# Side-chain substitutions in a minibinder against a retrotransposon Pol polyprotein

A binder that lies against a mixed protein surface must cover nonpolar side chains without leaving nearby polar groups stripped of water and unpaired. The site studied here, on the retrovirus-related Pol polyprotein from transposon TNT 1-94 of rosids, posed this problem by placing valines and leucines among polar and charged residues.

Target sequence: MSCLFSVVSQSIFTRIVTLKSTKAIWDFLKQEYEGNERVKGMQVLNLIREFEMQWMKELERVKEYSDRLLSIVNKVRLHGTEFSNTRIVQKILVTLP

Starting binder sequence: SLIEEIERNLRRFLRSVRRRMKRLVKRRIMSPERARELREVIIGITLEEDKRKLKKNGNDDDVKRLRRMMEEVL

Predicted starting complex, target first:
């Protein structure tokens, strides 16, 4: 019990301190973890949608466009999701003005 | 080996990209100048991804080999 409290944030700690049983504490932590994972999943989906909505602009150079796409892809990768650079190449080829 | 596997898969992909770019230039959908710029960007993008994998083995010769292959295919 006490080891568990030492690894959680102060915010979570204050919400746990009122719970009366080990089961109640485990159920609360499980819900927090599952909610956090859902939020992370939604952030990745939003980034992928942002990537898919990109089109090369009329006066944009290919390098500028590729850098915009890489910026989005790098955010996807920071969330732990694989995203191949060959997918970036395919995107460019289908979204030329 | 790792370099041979990377080369085989990437060569197949890059040949399909070259065919598509040639078709777009032939149909006057893409200018030859834009095609040259796109080739440089594609090589840079694809090399950086596999460069990280090859760098873990500490072999700069494999990176130079891979870049040469990309330039030959495209």
């Amino acid at each position: 019990m006490s080891c568990l409290f030492s690894v959680v944030s102060q915010s979570i700690f204050t919400r746990i301190v009122t719970l009366k049983s080990t089961k109640a504490i485990w159920d609360f932590l499980k819900q927090e973890y599952e909610g956090n994972e859902r939020v992370k999943g939604m952030q990745v989906l939003n980034l992928i949608r942002e990537f898919e909505m990109q089109w090369m602009k009329e006066l944009e150079r290919v390098k500028e466009y590729s850098d915009r796409l890489l910026s989005i892809v790098n955010k996807v990768r920071l969330h732990g999701t694989e995203f191949s650079n060959t997918r970036i190449v395919q995107k460019i080829l289908v979204t030329l003005p | 080996s790792l370099i041979e596997e990377i080369e085989r898969n990437l060569r197949r992909f890059l040949r399909s990209v070259r065919r598509r770019m040639k078709r777009l230039v032939k149909r006057r959908i893409m200018s030859p100048e834009r095609a040259r710029e796109l080739r440089e960007v594609i090589i840079g993008i694809t090399l950086e991804e596999d460069k990280r994998k090859l760098k873990k083995n500490g072999n700069d010769d494999d990176v130079k080999r891979l870049r040469r292959m990309m330039e030959e295919v495209l």

All structures and changes in binding came from computation, not measurement. The 74-residue starting design, the initial running best, laid its first helix against target Thr86, Val89, Gln90 and Leu93, and its second chiefly against target Val62, Lys63, Asn85 and Val89. Every substitution was made in the binder.

## Arginine 34 to isoleucine

Changing arginine 34 to isoleucine was predicted to impair binding. From the second helix, arginine had rested against target Val62 and Pro97, whereas isoleucine only grazed Val62. The shorter, branched side chain probably lacked the necessary reach.

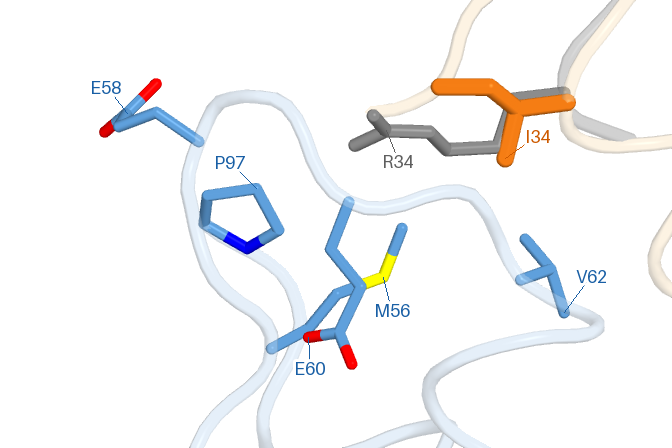
Arginine 34 to isoleucine near target Val62 and Pro97, with the old side chain gray, the new one orange and target residues blue. These views use one predicted model apiece and draw its polar contacts as dashes; only those that persist from model to model count as bonds in the text.

## Arginine 20 to lysine and isoleucine 42 to leucine

The variant combining arginine 20 to lysine with isoleucine 42 to leucine was predicted to bind worse. Position 20, in the first helix, still met target Leu93, and position 42, in the second, still met Val89. These unchanged contacts did not explain the loss.

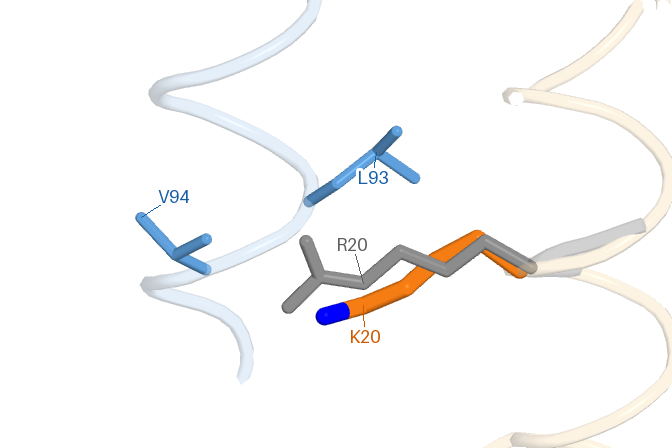
Arginine 20 to lysine beside target Leu93 and Val94.

## Glutamate 49 to methionine

For glutamate 49 to methionine, the predicted effect was negative. Methionine preserved the second helix's contact with target Asn85 but lost glutamate's hydrogen bond to that residue's backbone. Nonpolar contact was apparently a poor replacement for a carboxylate acceptor.

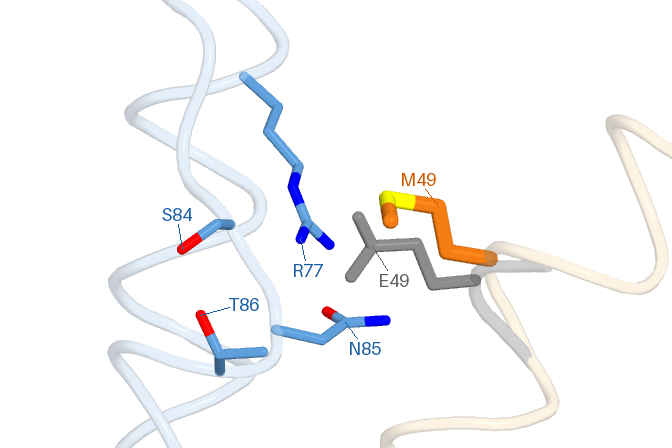
Glutamate 49 to methionine near target Arg77, Ser84, Asn85 and Thr86.

## Methionine 21 to phenylalanine and isoleucine 45 to asparagine

With methionine 21 to phenylalanine and isoleucine 45 to asparagine, the binder was far less likely to bind, by the model. Met21, in the first helix, had only brushed target Leu93, while Ile45, in the second, had lain against Asn85 and hydrogen-bonded to it through the binder backbone. The variant could not be placed reliably, so neither added bulk nor added polarity could be singled out.

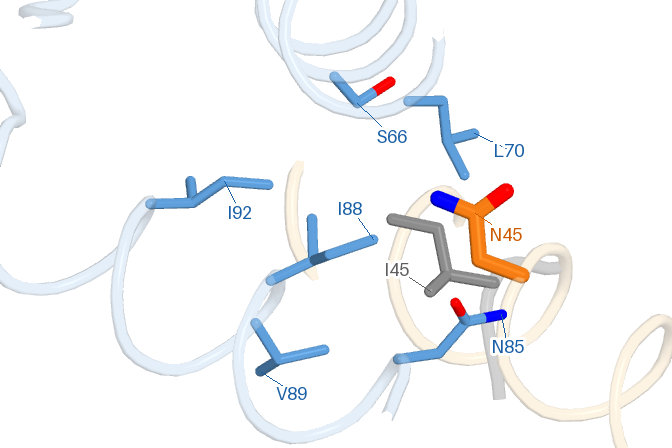
Isoleucine 45 to asparagine, overlaid on the earlier design's pose, near target Asn85, Ile88 and Val89.

## Methionine 21 to isoleucine and leucine 24 to isoleucine

Together, methionine 21 to isoleucine and leucine 24 to isoleucine were predicted to improve binding. Position 21 stayed marginal to target Leu93, but Ile24, also in the first helix, settled against Leu96, which leucine had scarcely reached. Binder Met30 joined it there, and Arg34 exchanged its Val62 contact for a hydrogen bond to the target's Glu60 backbone. Better burial of Leu96 plausibly helped, although neither substitution was tested alone. Both were carried forward in the new running best.

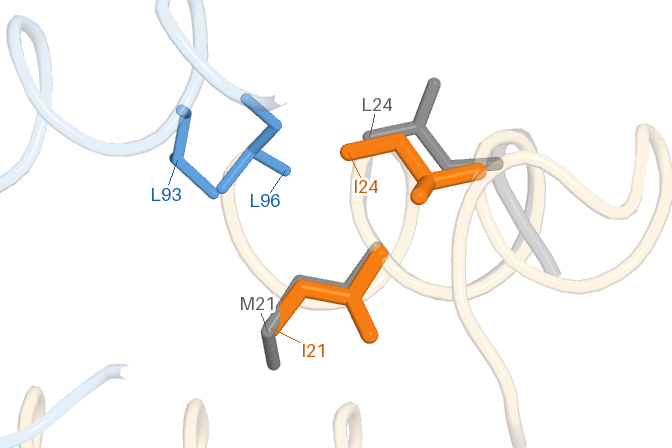
Methionine 21 to isoleucine and leucine 24 to isoleucine beside target Leu93 and Leu96.

## Valine 17 to isoleucine and isoleucine 45 to glutamine

Pairing valine 17 to isoleucine with isoleucine 45 to glutamine was computed to be strongly unfavorable. Position 17, in the first helix, kept its contact with target Leu93. Gln45 retained the backbone hydrogen bond and added a bond to target Ser66, but gave up isoleucine's packing against Asn85, Ile88 and Val89. As with asparagine, an amide may have suited this partly hydrophobic patch poorly, though both came with another substitution.

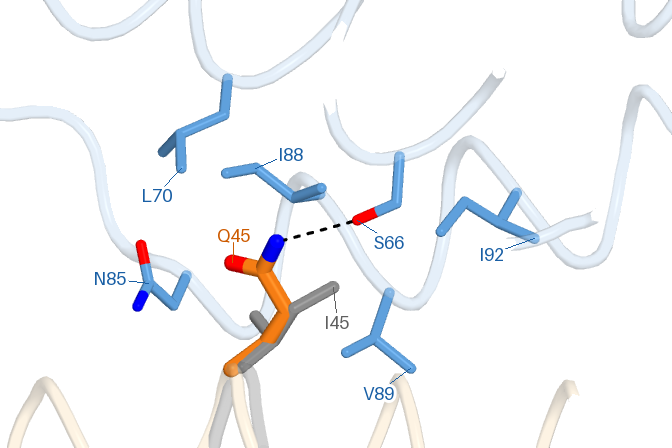
Isoleucine 45 to glutamine near target Ser66, Asn85, Ile88 and Val89.

## Arginine 34 to tyrosine and glutamate 37 to methionine

Arginine 34 to tyrosine, made with glutamate 37 to methionine, was predicted to impair binding. Tyrosine touched target Val62 but lost the bond to Glu60. Nearby on the second helix, Glu37 had formed a salt bridge with target Arg61 and leaned on Val62; methionine held no stable contact. Binder Met30 also left Leu96. New hydrogen bonds from binder Arg28 to the target backbone apparently could not compensate.

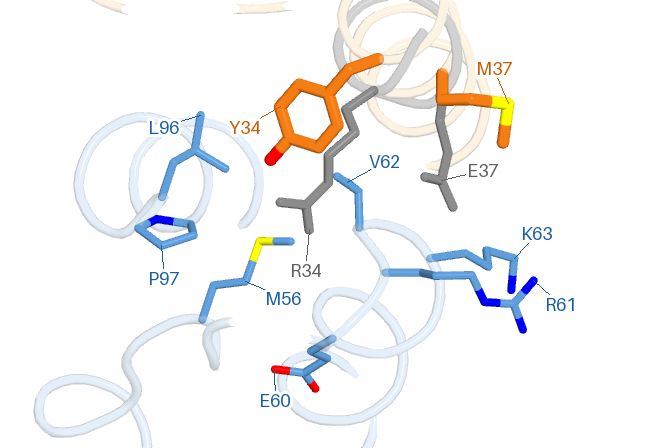
Arginine 34 to tyrosine and glutamate 37 to methionine near target Glu60, Arg61 and Val62.

## Phenylalanine 13 to methionine and glutamate 49 to alanine

The predicted effect of phenylalanine 13 to methionine plus glutamate 49 to alanine was negative. From the first helix, the aromatic ring had spanned target Thr86, Val89 and Gln90, none of which methionine consistently engaged. Alanine touched Asn85 without the hydrogen bond, and binder Ile24 slipped off Leu96. Any of these losses could have contributed.

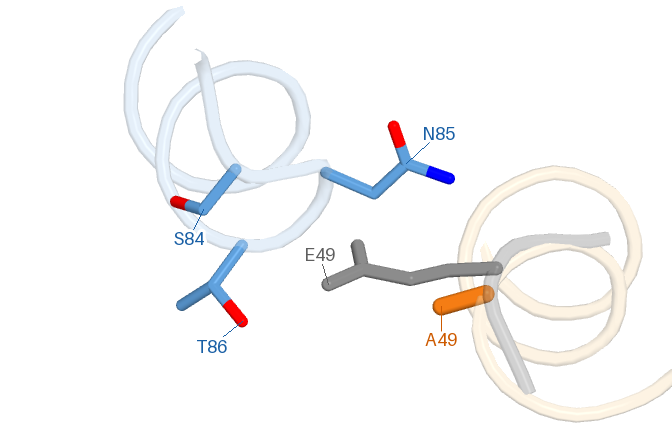
Glutamate 49 to alanine beside target Ser84, Asn85 and Thr86.

## Arginine 34 to asparagine and glutamate 37 to histidine

A variant bearing arginine 34 to asparagine and glutamate 37 to histidine was predicted to bind worse. Neither new residue kept a lasting target contact, so the interactions with Glu60, Arg61 and Val62 disappeared. Polarity alone seemed insufficient without the original reach and charge.

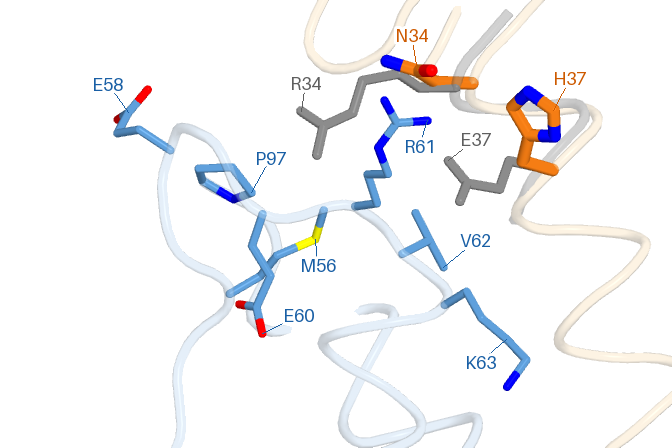
Arginine 34 to asparagine and glutamate 37 to histidine near target Glu60, Arg61 and Val62.

## Phenylalanine 13 to aspartate and glutamate 49 to tyrosine

Phenylalanine 13 to aspartate and glutamate 49 to tyrosine were jointly predicted to impair binding severely. Small, charged aspartate maintained none of the ring's contacts. Tyrosine lay against target Asn85 without bonding to its backbone, and binder Ile24 lost Leu96. Placing a charge near hydrophobic Val89 may have compounded these losses.

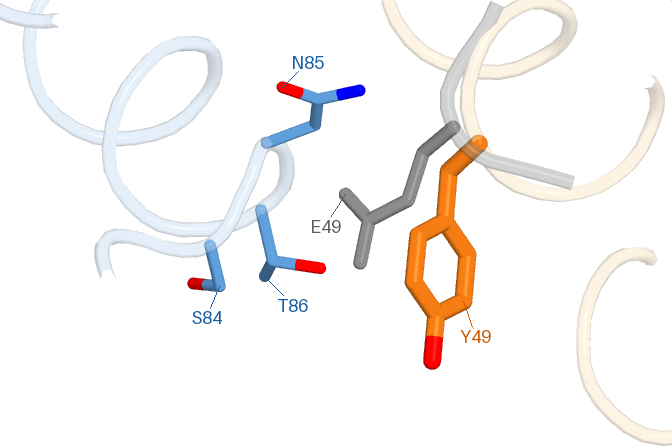
Glutamate 49 to tyrosine beside target Ser84, Asn85 and Thr86.

## Valine 41 to alanine

Shortening valine 41 to alanine was computed to be unfavorable. Valine, in the second helix, had fitted against target Val62 and Lys63; alanine merely skimmed Val62 and Ser66. Binder Arg20 gained a hydrogen bond to the Leu93 backbone, while Ile24 left Leu96. Removing two methyl groups probably loosened the fit.

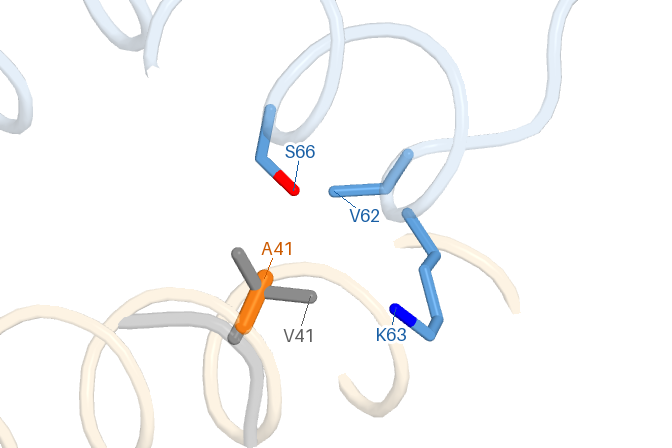
Valine 41 to alanine near target Val62, Lys63 and Ser66.

## Leucine 38 to histidine and isoleucine 42 to valine

Leucine 38 to histidine with isoleucine 42 to valine left the binder much less likely to bind, by the model. In the second helix, histidine kept leucine's contact with target Val62 and added Leu96, while binder Val42, now joined by Val17, touched Val89. The contacts did not explain so large a loss, although burying a polar imidazole between hydrophobic residues may have been costly.

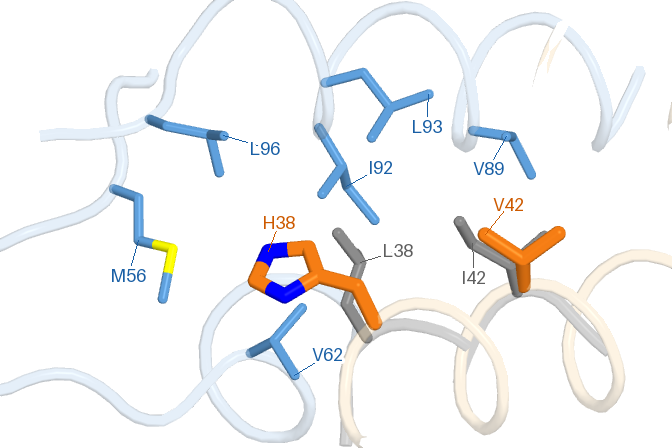
Leucine 38 to histidine and isoleucine 42 to valine near target Val62, Val89 and Leu96.

## Valine 17 to tyrosine

Enlarging valine 17 to tyrosine had a negative predicted effect. Tyrosine kept target Leu93 and both touched and hydrogen-bonded to Gln90, while binder Ile24 and Arg28 gained contacts. However, binder Phe13 lost Val89, and Glu49 lost its bond to Asn85. The large ring may have shifted the binder away from more valuable interactions.

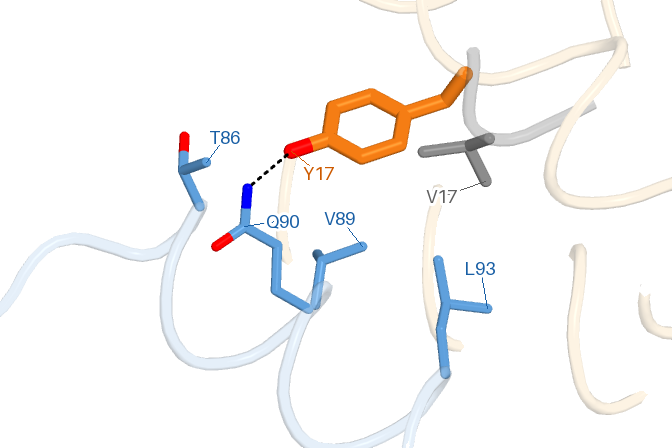
Valine 17 to tyrosine near target Val89, Gln90 and Leu93.

## Threonine 46 to methionine

With threonine 46 changed to methionine, the binder was predicted to bind better. Threonine, in the second helix, had hardly reached target Val89, whereas methionine lay across Asn85, Thr86 and Val89. Its long, flexible, nonpolar side chain probably filled unused space. This variant became the running best.

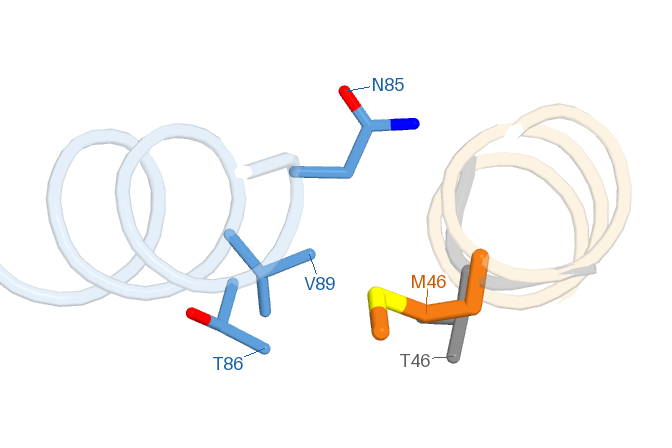
Threonine 46 to methionine beside target Asn85, Thr86 and Val89.

## Methionine 30 to leucine

Methionine 30 to leucine was predicted to leave binding essentially unchanged. From the loop between the binder's helices, both residues reached target Leu96, suggesting that either hydrophobic side chain served. The running best retained methionine.

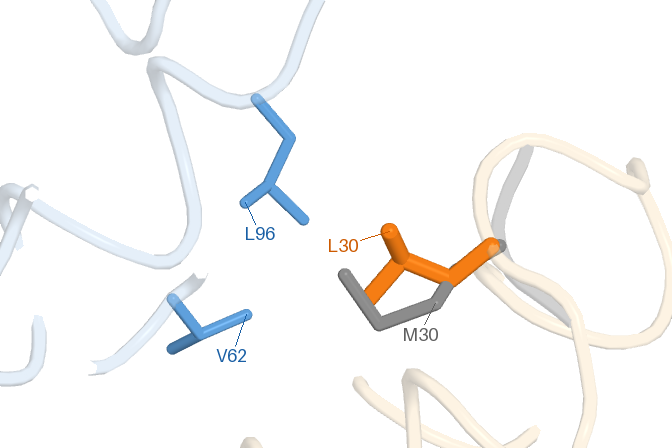
Methionine 30 to leucine near target Val62 and Leu96.

## Phenylalanine 13 to arginine and isoleucine 45 to leucine

The combination of phenylalanine 13 to arginine and isoleucine 45 to leucine was computed to be unfavorable. Arginine replaced the ring's packing with a hydrogen bond to target Thr86. Leucine preserved isoleucine's interactions and added Leu70 and Ile88, and binder Arg34 and Glu37 gained contacts, but Met46 lost its hold on Asn85, Thr86 and Val89. Exposing that patch may have outweighed the gains; leucine's own effect remained unknown.

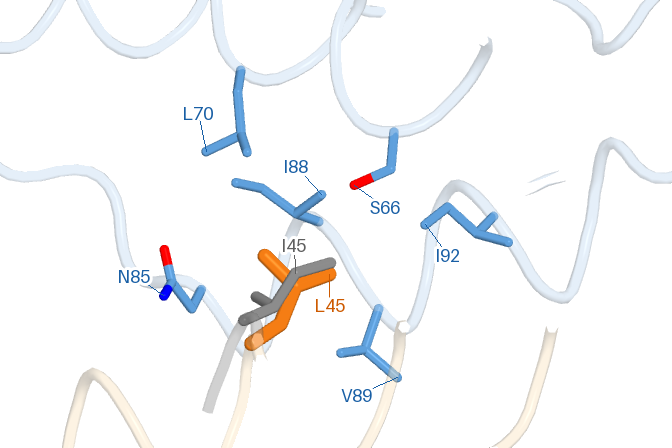
Isoleucine 45 to leucine near target Leu70, Asn85, Ile88 and Val89.

## Arginine 20 to tryptophan and glutamate 37 to tryptophan

Introducing arginine 20 to tryptophan and glutamate 37 to tryptophan gave a strongly negative predicted effect. Trp20 kept target Leu93, bonded to its backbone and reached Val94. Trp37 only brushed Arg61, losing glutamate's contact with Val62 and its bond to the Lys63 backbone, and binder Ile24 left Leu96. The bulky rings may have prevented close seating, though their effects could not be separated.

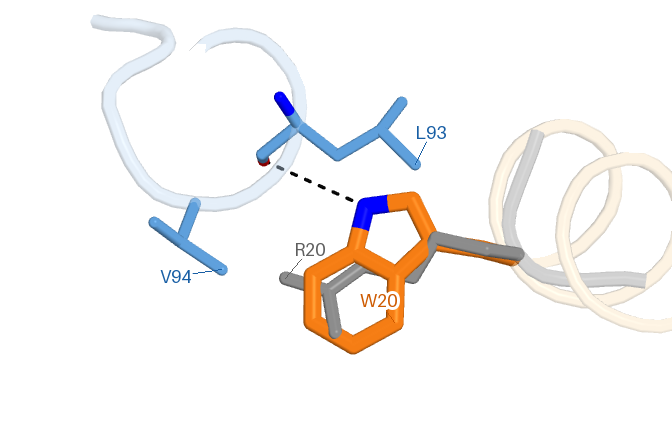
Arginine 20 to tryptophan beside target Leu93 and Val94.

## The resulting design and the preferences of the site

The best design overall carried methionine 21 to isoleucine, leucine 24 to isoleucine and threonine 46 to methionine. It had a confidently modelled interface and was predicted to bind better than the starting design.

Final binder sequence: SLIEEIERNLRRFLRSVRRRIKRIVKRRIMSPERARELREVIIGIMLEEDKRKLKKNGNDDDVKRLRRMMEEVL

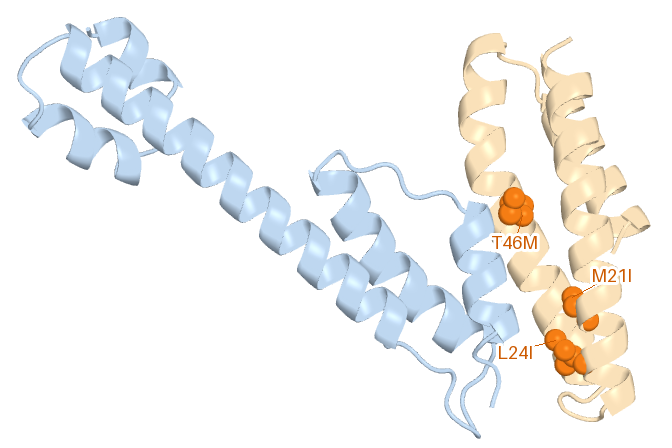
The final complex, with the target pale blue, the binder pale orange and side chains differing from the start shown as orange spheres.

The predictions favored close nonpolar coverage of the target. Binder Phe13, Ile42, Ile45 and Met46 covered the region around target Val89, with an aromatic ring favored at 13 and a long, flexible chain at 46. Compact Val17 and the long Arg20 met target Leu93, Ile24 and either methionine or leucine at 30 met Leu96, and aliphatic Leu38 and Val41 met Val62.

Alongside this packing, the predictions favored charged side chains able to reach the target backbone: binder Arg34 to Glu60, Glu37 to Lys63 or its neighbors, and Glu49 to Asn85. They argued against removing these groups, shrinking Val41 or placing tyrosine at 17. More tentatively, because the evidence came from paired substitutions, they disfavored polar residues at 13, 38 and 45. Additional contacts generally brought no predicted benefit when established ones were lost in exchange.